# Reading a modelled minibinder interface on the ribonuclease VapC

The most distinctive residue of this site is a tryptophan on a strand of the target, a broad aromatic surface among charged and aliphatic neighbors. The target is the ribonuclease VapC from Euryarchaeota, and VapC proteins are best known as the toxin half of toxin–antitoxin pairs. The binder is a small helical protein of 71 residues. Everything here is computed, not measured: both the structures and the judgments of binding come from predicted models of the complex.

Target sequence: MYILDTSVLLSGFVPDNFEEYITVEEVLHEMKRKSYNVKMLKVYTPSRKSIEKIEKYIRTSGDSLSITDKKILALALDFDGTILTEDYDIQNVAKALGIKFRSIITEGIKEVYKWKKICKGCKREYPVDYKGRCEICGSDVIVVRDRA

Starting binder sequence: MSKAQLKLALFILNNVKYILDNPDDSEVQRKTVFNYLKQKGFDDVYKLVEAGGKGDEELFEEIKEIILKVA

Structure prediction before any mutation:
Amino acid sequence: MYILDTSVLLSGFVPDNFEEYITVEEVLHEMKRKSYNVKMLKVYTPSRKSIEKIEKYIRTSGDSLSITDKKILALALDFDGTILTEDYDIQNVAKALGIKFRSIITEGIKEVYKWKKICKGCKREYPVDYKGRCEICGSDVIVVRDRA
Amino acid sequence: MSKAQLKLALFILNNVKYILDNPDDSEVQRKTVFNYLKQKGFDDVYKLVEAGGKGDEELFEEIKEIILKVA
Repeated sequence: MYILDTSVLLSGFVPDNFEEYITVEEVLHEMKRKSYNVKMLKVYTPSRKSIEKIEKYIRTSGDSLSITDKKILALALDFDGTILTEDYDIQNVAKALGIKFRSIITEGIKEVYKWKKICKGCKREYPVDYKGRCEICGSDVIVVRDRA
Repeated sequence: MSKAQLKLALFILNNVKYILDNPDDSEVQRKTVFNYLKQKGFDDVYKLVEAGGKGDEELFEEIKEIILKVA
């Protein structure tokens, strides 16, 4: 079971099966403010016991967490789940409490993105910022992935 | 197409429509569509969504057909 926070959703993370992911109501409200509808995600309220565990830890650690961040961490405790997050503050507390987490940017999405333009007709190559039709045959010039 | 794949495809298509309707305020939706298309091996299609070089409705139908083929 994966717990999604606002930061990973803002990165454009794509759940391949929405049933494997859960979140809290506050995350849905935050994403709605960005006009990004994720209401298909399952929402749970974390237990008071888990919330108190998070709050007890941060009172002595000096960490500062939002209400939403505390709920994400508490929900992970309730489900023994893995948090997907790019938020360093969540990661730091998760690490200290032995809560599993993953960062998508640092662990999985490292592809170097390169582009070029080619003429559909004669296949002449152009730089990605080129504008206009092919100088040789007048065909459309399209963007394709550079195989570098 | 599985029920989960259909739900995902419809979610992505809603984001494409939002991008076309709101080209200046759709950053999260663009990242989402891009990541989906990249995972499906259609890196070039993202440029079609970003460019908007055809009428909005015509571009949406092209993207819809591509997404439904790969889902």

The tryptophan is Trp115 of the target. Nearby strands supply Lys117 and Val141 to Arg145, while a separate stretch offers Leu10 to Glu19 and the loop around Tyr36. In the starting model, the binder's helix 1 lies against target Phe18 and Tyr36 through Leu8 and Phe11. Its helix 2 reaches Tyr36 and the backbone of target Ser11 and Gly12 through Thr32 and Asn35. Asp44, on helix 3, rests against Trp115. This design is the first reference.

1. The first variant combines Lys38→Asn on helix 2 with Asp44→Met on helix 3. It scores far below the reference, which stays in place. In the reference, binder Lys38 only grazes target Ile109, while Asp44 sits against Trp115. Methionine might be expected to suit an aromatic neighbor, yet the model finds no dependable placement for the variant. The contacts don't explain why, and the two swaps can't be separated.

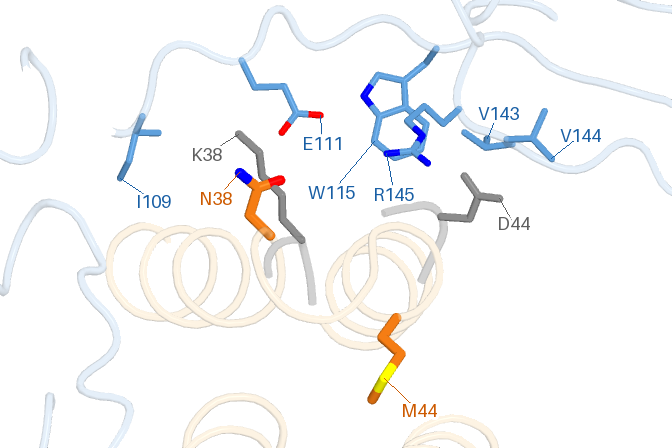
Close-up of Asp44→Met and Lys38→Asn, with the old side chains gray, the new ones orange and target residues, including Trp115 and Ile109, blue. In every panel, a dashed line is a polar contact in that particular model; the text counts only contacts that most of the models share.

2. Next come Asp43→Gln and Asp44→Leu, neighbors on helix 3. Together they are predicted to be strongly harmful, and the reference is kept. Binder Asp43 makes only glancing contact with target Glu111, Tyr113 and Trp115, and Asp44 again starts against Trp115. The pair removes two negative charges and adds a greasy side chain, but no reliable pose emerges to show which change matters.

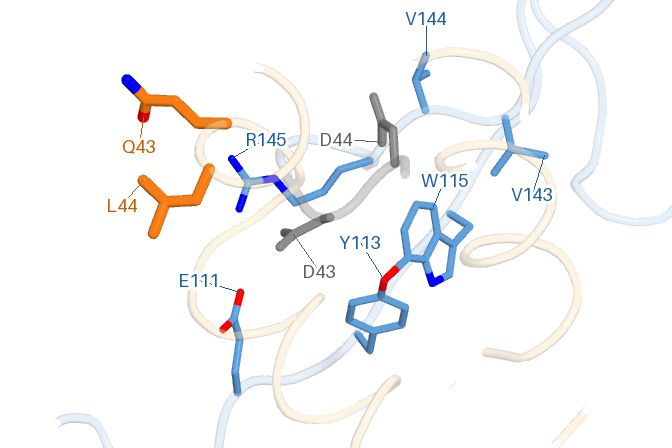
Close-up of Asp44→Leu and Asp43→Gln, with target residues Glu111, Tyr113 and Trp115 among those drawn.

3. Leu8→Gln, on helix 1, is a single swap. It scores above the reference and replaces it. The old leucine lies against target Asp16 and Phe18; the new glutamine touches Val14 and hydrogen-bonds to the backbone of Pro15. A polar side chain probably suits this exposed loop backbone better than an aliphatic one. Around it, binder Lys7 gains a salt bridge with target Glu19, and Ala4 and Ile12 gain contacts with Asn17 and Val14. Binder Tyr18 loses its hydrogen bond to Ser35, and Asp44 moves off Trp115.

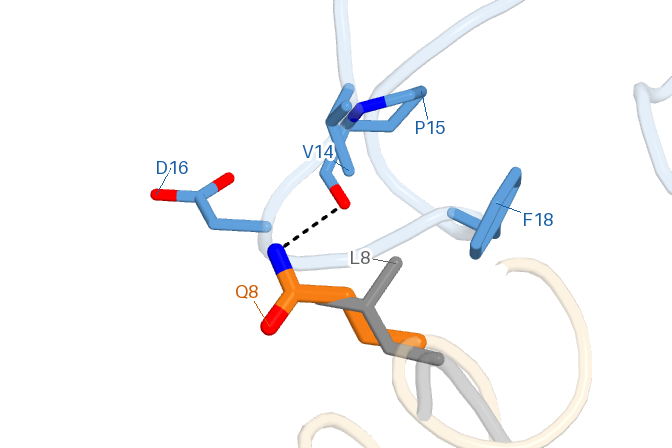
Close-up of Leu8→Gln, with target residues Val14, Pro15, Asp16 and Phe18 drawn.

4. Tyr36→Ile changes one residue on the binder's helix 2. The variant falls far below the reference, so the tyrosine stays. Binder Tyr36 lies against target Val14, where an aliphatic replacement looks reasonable on paper. Isoleucine is smaller and has neither ring nor hydroxyl, so it may cover less of this patch. No trustworthy pose is left to test that idea.

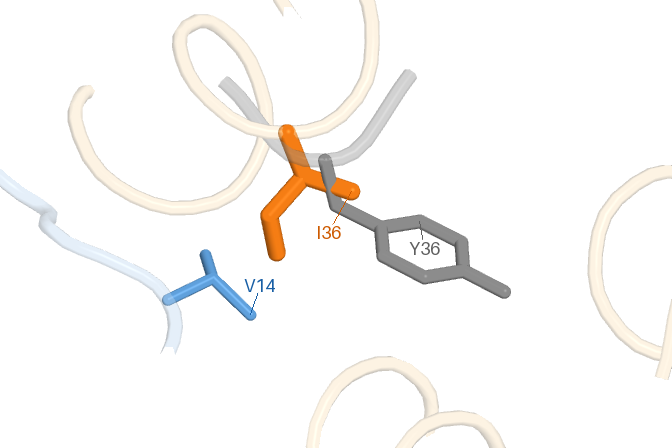
Close-up of Tyr36→Ile, with target residue Val14 drawn.

5. Glu58→Arg reverses a charge on helix 4. The predicted effect is severely harmful, and the reference is unchanged. This is a puzzling result, because binder Glu58 has no steady contact with the target and the variant settles into no convincing arrangement. The contacts offer no explanation; a residue away from the direct interface can still matter to the prediction.

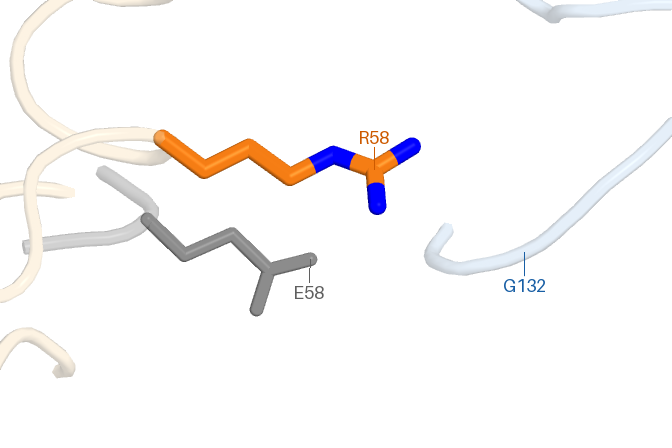
Close-up of Glu58→Arg, with target residue Gly132 drawn.

6. Gln39→Asn on helix 2 is paired with Asp44→Trp on helix 3. This variant also lands far below the reference and is set aside. In the current model, binder Asp44 rests on target Val128, while Gln39 just skims Val14, Ile109, Glu111 and Val112. Tryptophan is far larger than aspartate, so crowding is possible, but the model loses its grip on the complex and the swaps are not tested apart.

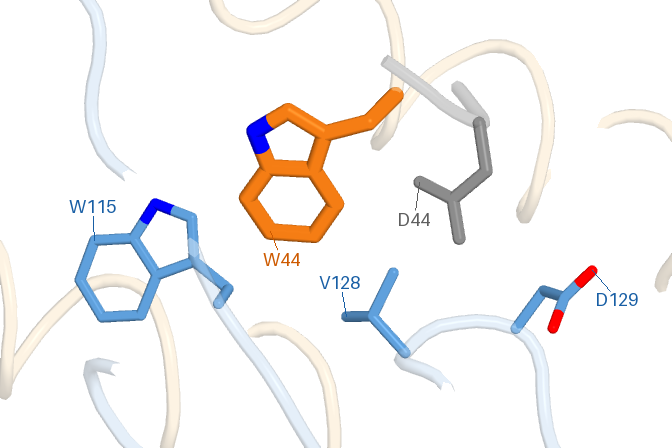
Close-up of Asp44→Trp, with target residues Trp115, Val128 and Asp129 drawn.

7. Three swaps come together here: Phe11→Lys and Tyr18→His on helix 1, and Glu62→Asn on helix 4. The combination is predicted to be very harmful, and the reference holds. Binder Phe11 sits among target Phe18, Tyr36, Val38 and Met40, Tyr18 lies against Ser35, and Glu62 forms a salt bridge with Lys117. Lysine brings a charge into a largely nonpolar pocket, and asparagine cannot keep the salt bridge. Either loss could contribute, but no usable pose assigns the blame.

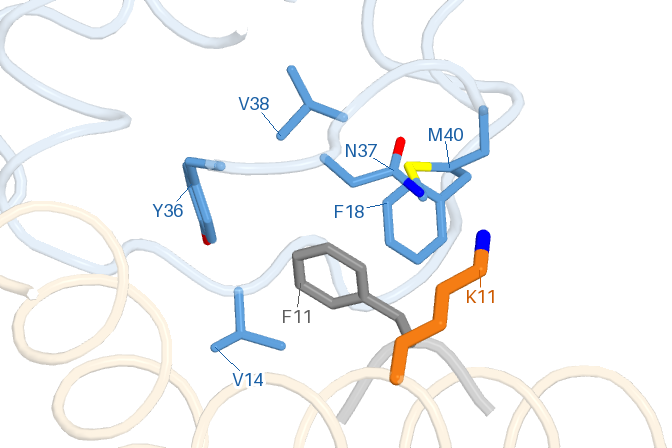
Close-up of Phe11→Lys, with target residues Phe18, Tyr36, Val38 and Met40 among those drawn.

8. Gln8→Phe and Phe11→Tyr on helix 1 join Phe42→Leu on helix 3. The set scores far under the reference, which remains. Phenylalanine at binder position 8 cannot replace glutamine's side-chain hydrogen bond to the backbone of target Pro15. The tyrosine adds a hydroxyl in the pocket around Phe18, and the leucine takes away an aromatic ring that lies on Trp115. Any of these might hurt; the placement is too uncertain to say which does.

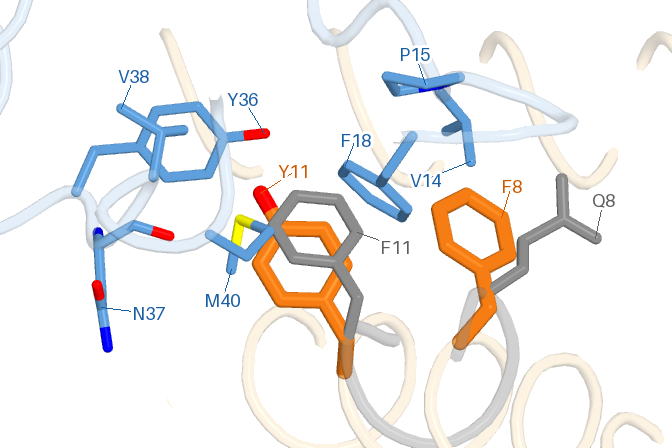
Close-up of Phe11→Tyr and Gln8→Phe, with target residues Val14, Pro15, Phe18 and Tyr36 among those drawn.

9. Lys7→Glu on helix 1, Glu27→Leu on helix 2 and Gly53→Glu in a loop are made as a group. The variant scores above the reference and becomes the new one. Binder Leu27 now lies against target Trp115, Val128 and Val143, where the old glutamate had no steady contact; an aliphatic side chain plausibly fits that nonpolar surface. Glu7 gives up the salt bridge with target Glu19, but binder Lys3 takes it over. Position 53 touches nothing before or after. The whole pose shifts: binder Arg30 reaches Val143 and the backbone of Asp24 bonds to Lys117, while Phe42, Asp44 and Glu62 lose their contacts. The gain belongs to the group, not demonstrably to Leu27 alone.

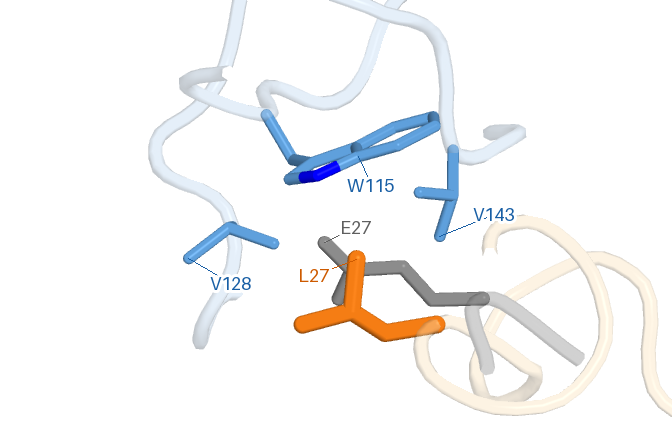
Close-up of Glu27→Leu, with target residues Trp115, Val128 and Val143 drawn.

10. Thr32→Ile, on helix 2, is tested alone. It scores below the reference and is not carried forward. Binder Thr32 hydrogen-bonds to target Tyr36; isoleucine still touches Tyr36 and adds Gly12, but cannot form that bond. The lost polar contact is a likely reason. Elsewhere, binder Ile12 and Gln29 lose contacts with Val14 and Tyr36, while Glu7 and Phe11 pick up Met40 and Pro15.

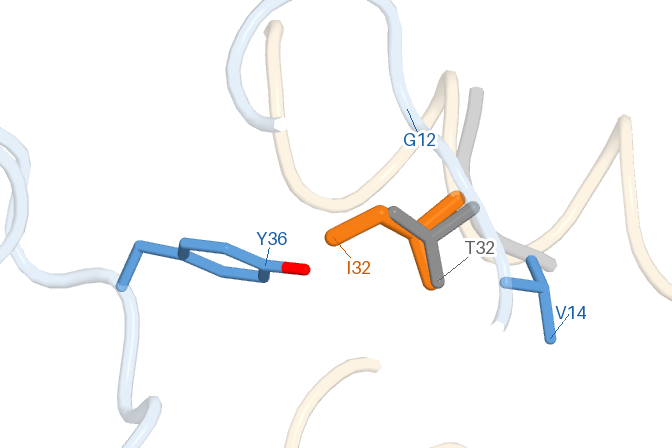
Close-up of Thr32→Ile, with target residues Gly12, Val14 and Tyr36 drawn.

11. Glu7→Asp and Gln8→Leu on helix 1 are combined with Leu27→Gln on helix 2. The trio is predicted to be profoundly harmful, leaving the reference as it was. It takes away the glutamine that bonds to target Pro15 and puts a polar side chain where Leu27 meets Trp115, Val128 and Val143. Those losses offer a sensible explanation, though the model gives no firm pose and no way to divide the effect.

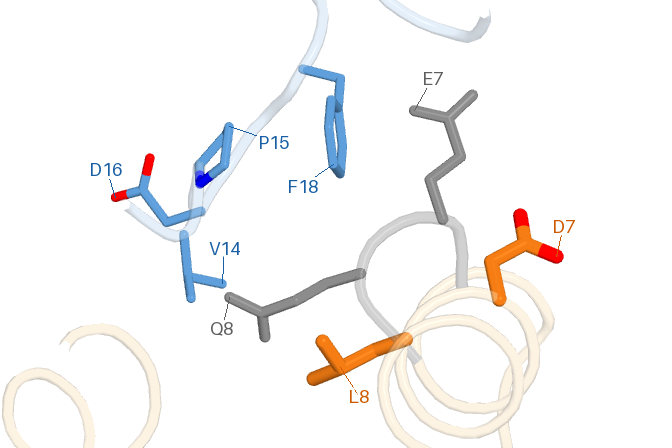
Close-up of Gln8→Leu and Glu7→Asp, with target residues Val14, Pro15, Asp16 and Phe18 drawn.

12. Asn35→Ser is a single swap on helix 2. This variant comes out below the reference, and the asparagine is retained. Binder Asn35 hydrogen-bonds to the backbone of both target Ser11 and Gly12. The shorter serine keeps the bond to Gly12 and lies against Lys110, but loses the one to Ser11. Its reduced reach probably accounts for the drop, even though binder Phe11 gains contact with Val14.

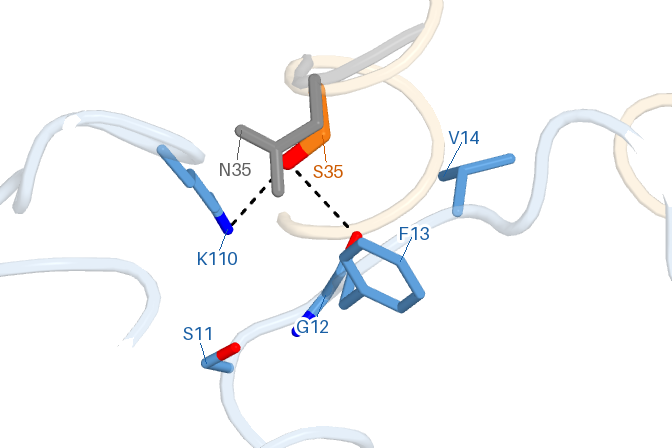
Close-up of Asn35→Ser, with target residues Ser11, Gly12 and Lys110 among those drawn.

13. Asp24→Asn, in the loop before helix 2, is paired with Ala51→Glu on helix 3. The pair is predicted to be helpful and becomes the reference. Asp24 had bonded to target Lys117 through its backbone; Asn24 instead lies against Val141. Losing a charge beside a valine may help. Position 51 goes from a faint touch on Lys123 to no steady contact, so its share is unclear.

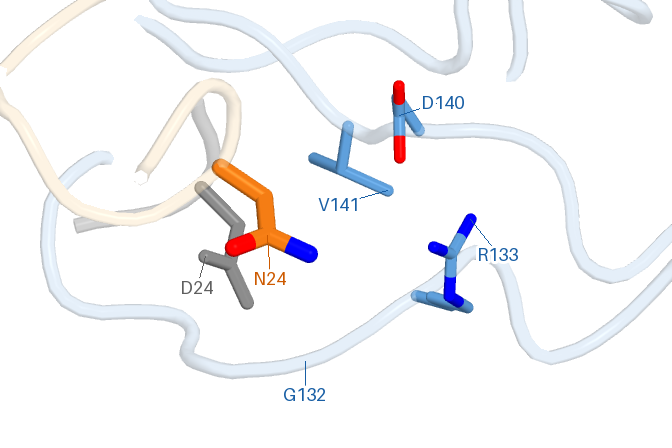
Close-up of Asp24→Asn, with target residues Gly132, Arg133, Asp140 and Val141 drawn.

14. Tyr18→Lys on helix 1 is tried with Arg30→His and Asn35→Phe on helix 2. The result is far below the reference, which is kept. These binder residues respectively touch target Ser35, lie against Val143, and bond to the backbone of Ser11 and Gly12. Phenylalanine cannot make asparagine's side-chain hydrogen bonds, a plausible part of the problem. With no settled pose, the other two swaps remain equally open to suspicion.

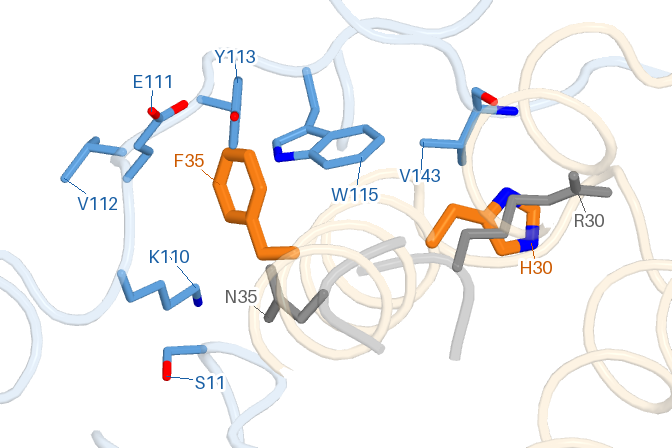
Close-up of Asn35→Phe and Arg30→His, with target residues Ser11, Lys110 and Val143 among those drawn.

15. Glu7→Asp and Asn15→Met both fall on helix 1. Together they score far below the reference and are dropped. Locally the contacts look fuller: Asp7 lies against target Phe18, and Met15 against Tyr36. Elsewhere, binder Lys3 loses its salt bridge with Glu19, Asn35 its bond to the backbone of Ser11, and Glu50 its contact with Arg145. The local gains may cost more than they return, though which swap is responsible is unknown.

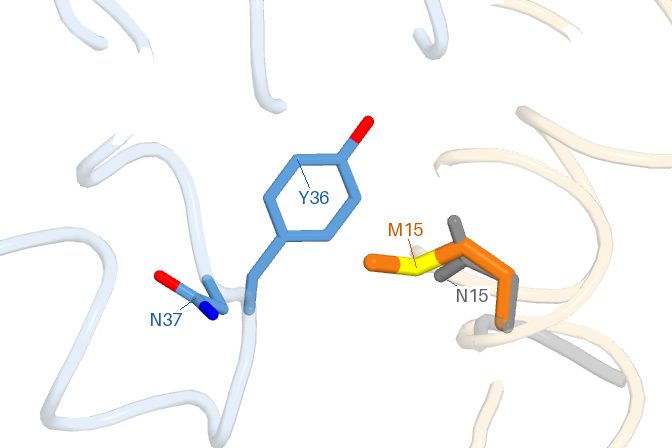
Close-up of Asn15→Met, with target residues Tyr36 and Asn37 drawn.

16. Tyr18→Asn on helix 1 is joined by Pro23→Lys in the loop before helix 2. The pair is predicted to be highly harmful, and the reference stands. Binder Tyr18 lies against target Ser35, and Pro23 against Asp140. A lysine facing an aspartate might look attractive, so charge does not explain the result. Losing the tyrosine's ring could matter, but the prediction yields no pose that would show it.

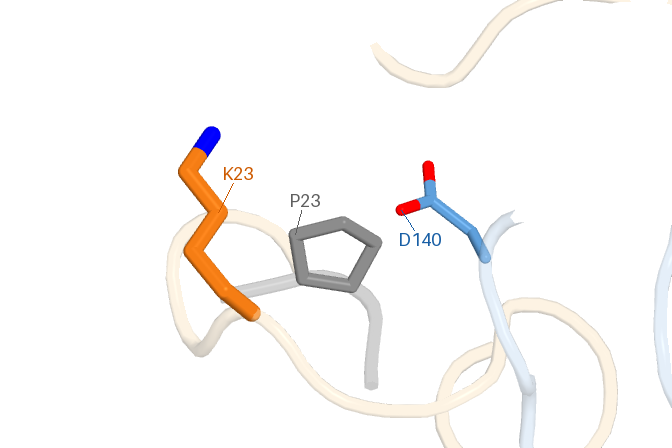
Close-up of Pro23→Lys, with target residue Asp140 drawn.

The overall best is therefore the design reached with Asp24→Asn and Ala51→Glu, which also carries Leu8→Gln, Lys7→Glu, Glu27→Leu and Gly53→Glu. It scores far above the starting design, and its interface is predicted with confidence.

Final binder sequence: MSKAQLEQALFILNNVKYILDNPNDSLVQRKTVFNYLKQKGFDDVYKLVEEGEKGDEELFEEIKEIILKVA

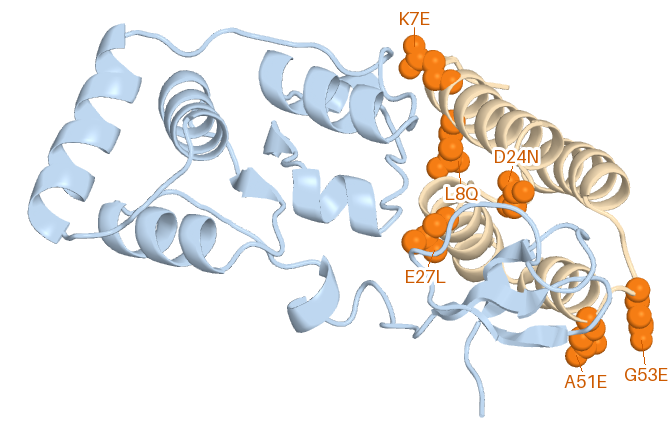
The whole final complex, with the target pale blue, the binder pale orange and the side chains that differ from the start shown as orange spheres.

**What this target wants from a binder**

For the target's Val14 to Phe18 stretch, the predictions favor glutamine at binder position 8, able to bond to the backbone of Pro15. The swap from leucine is the clearest single gain. Phenylalanine at position 11 suits the pocket of Phe18, Tyr36 and Met40; lysine and tyrosine there appear only in failed groups, so the warning against them is provisional.

On helix 2, position 35 wants a side chain that can bond to the backbone of both Ser11 and Gly12. Asparagine does this, and serine alone does it less well. Position 32 favors threonine, which bonds to Tyr36, over isoleucine. Position 36 favors tyrosine against Val14, with isoleucine alone much worse. Near Trp115, Val128 and Val143, leucine at position 27 looks well matched, although its benefit was seen only alongside other swaps.

At the edges, Lys3 pairs with Glu19, Lys38 with Glu111, and Glu50 with Arg145, so complementary charges there seem worth preserving. Asparagine at position 24 is a reasonable choice beside Val141, with its credit shared.

The predictions advise caution about replacing Tyr18 or adding bulk at Asp44, since every variant doing so fares far worse, but always with other swaps present. They also favor leaving Glu58 alone, for reasons the contacts do not reveal. More broadly, a new local contact is not enough: it has to leave the hydrogen bonds and salt bridges elsewhere intact.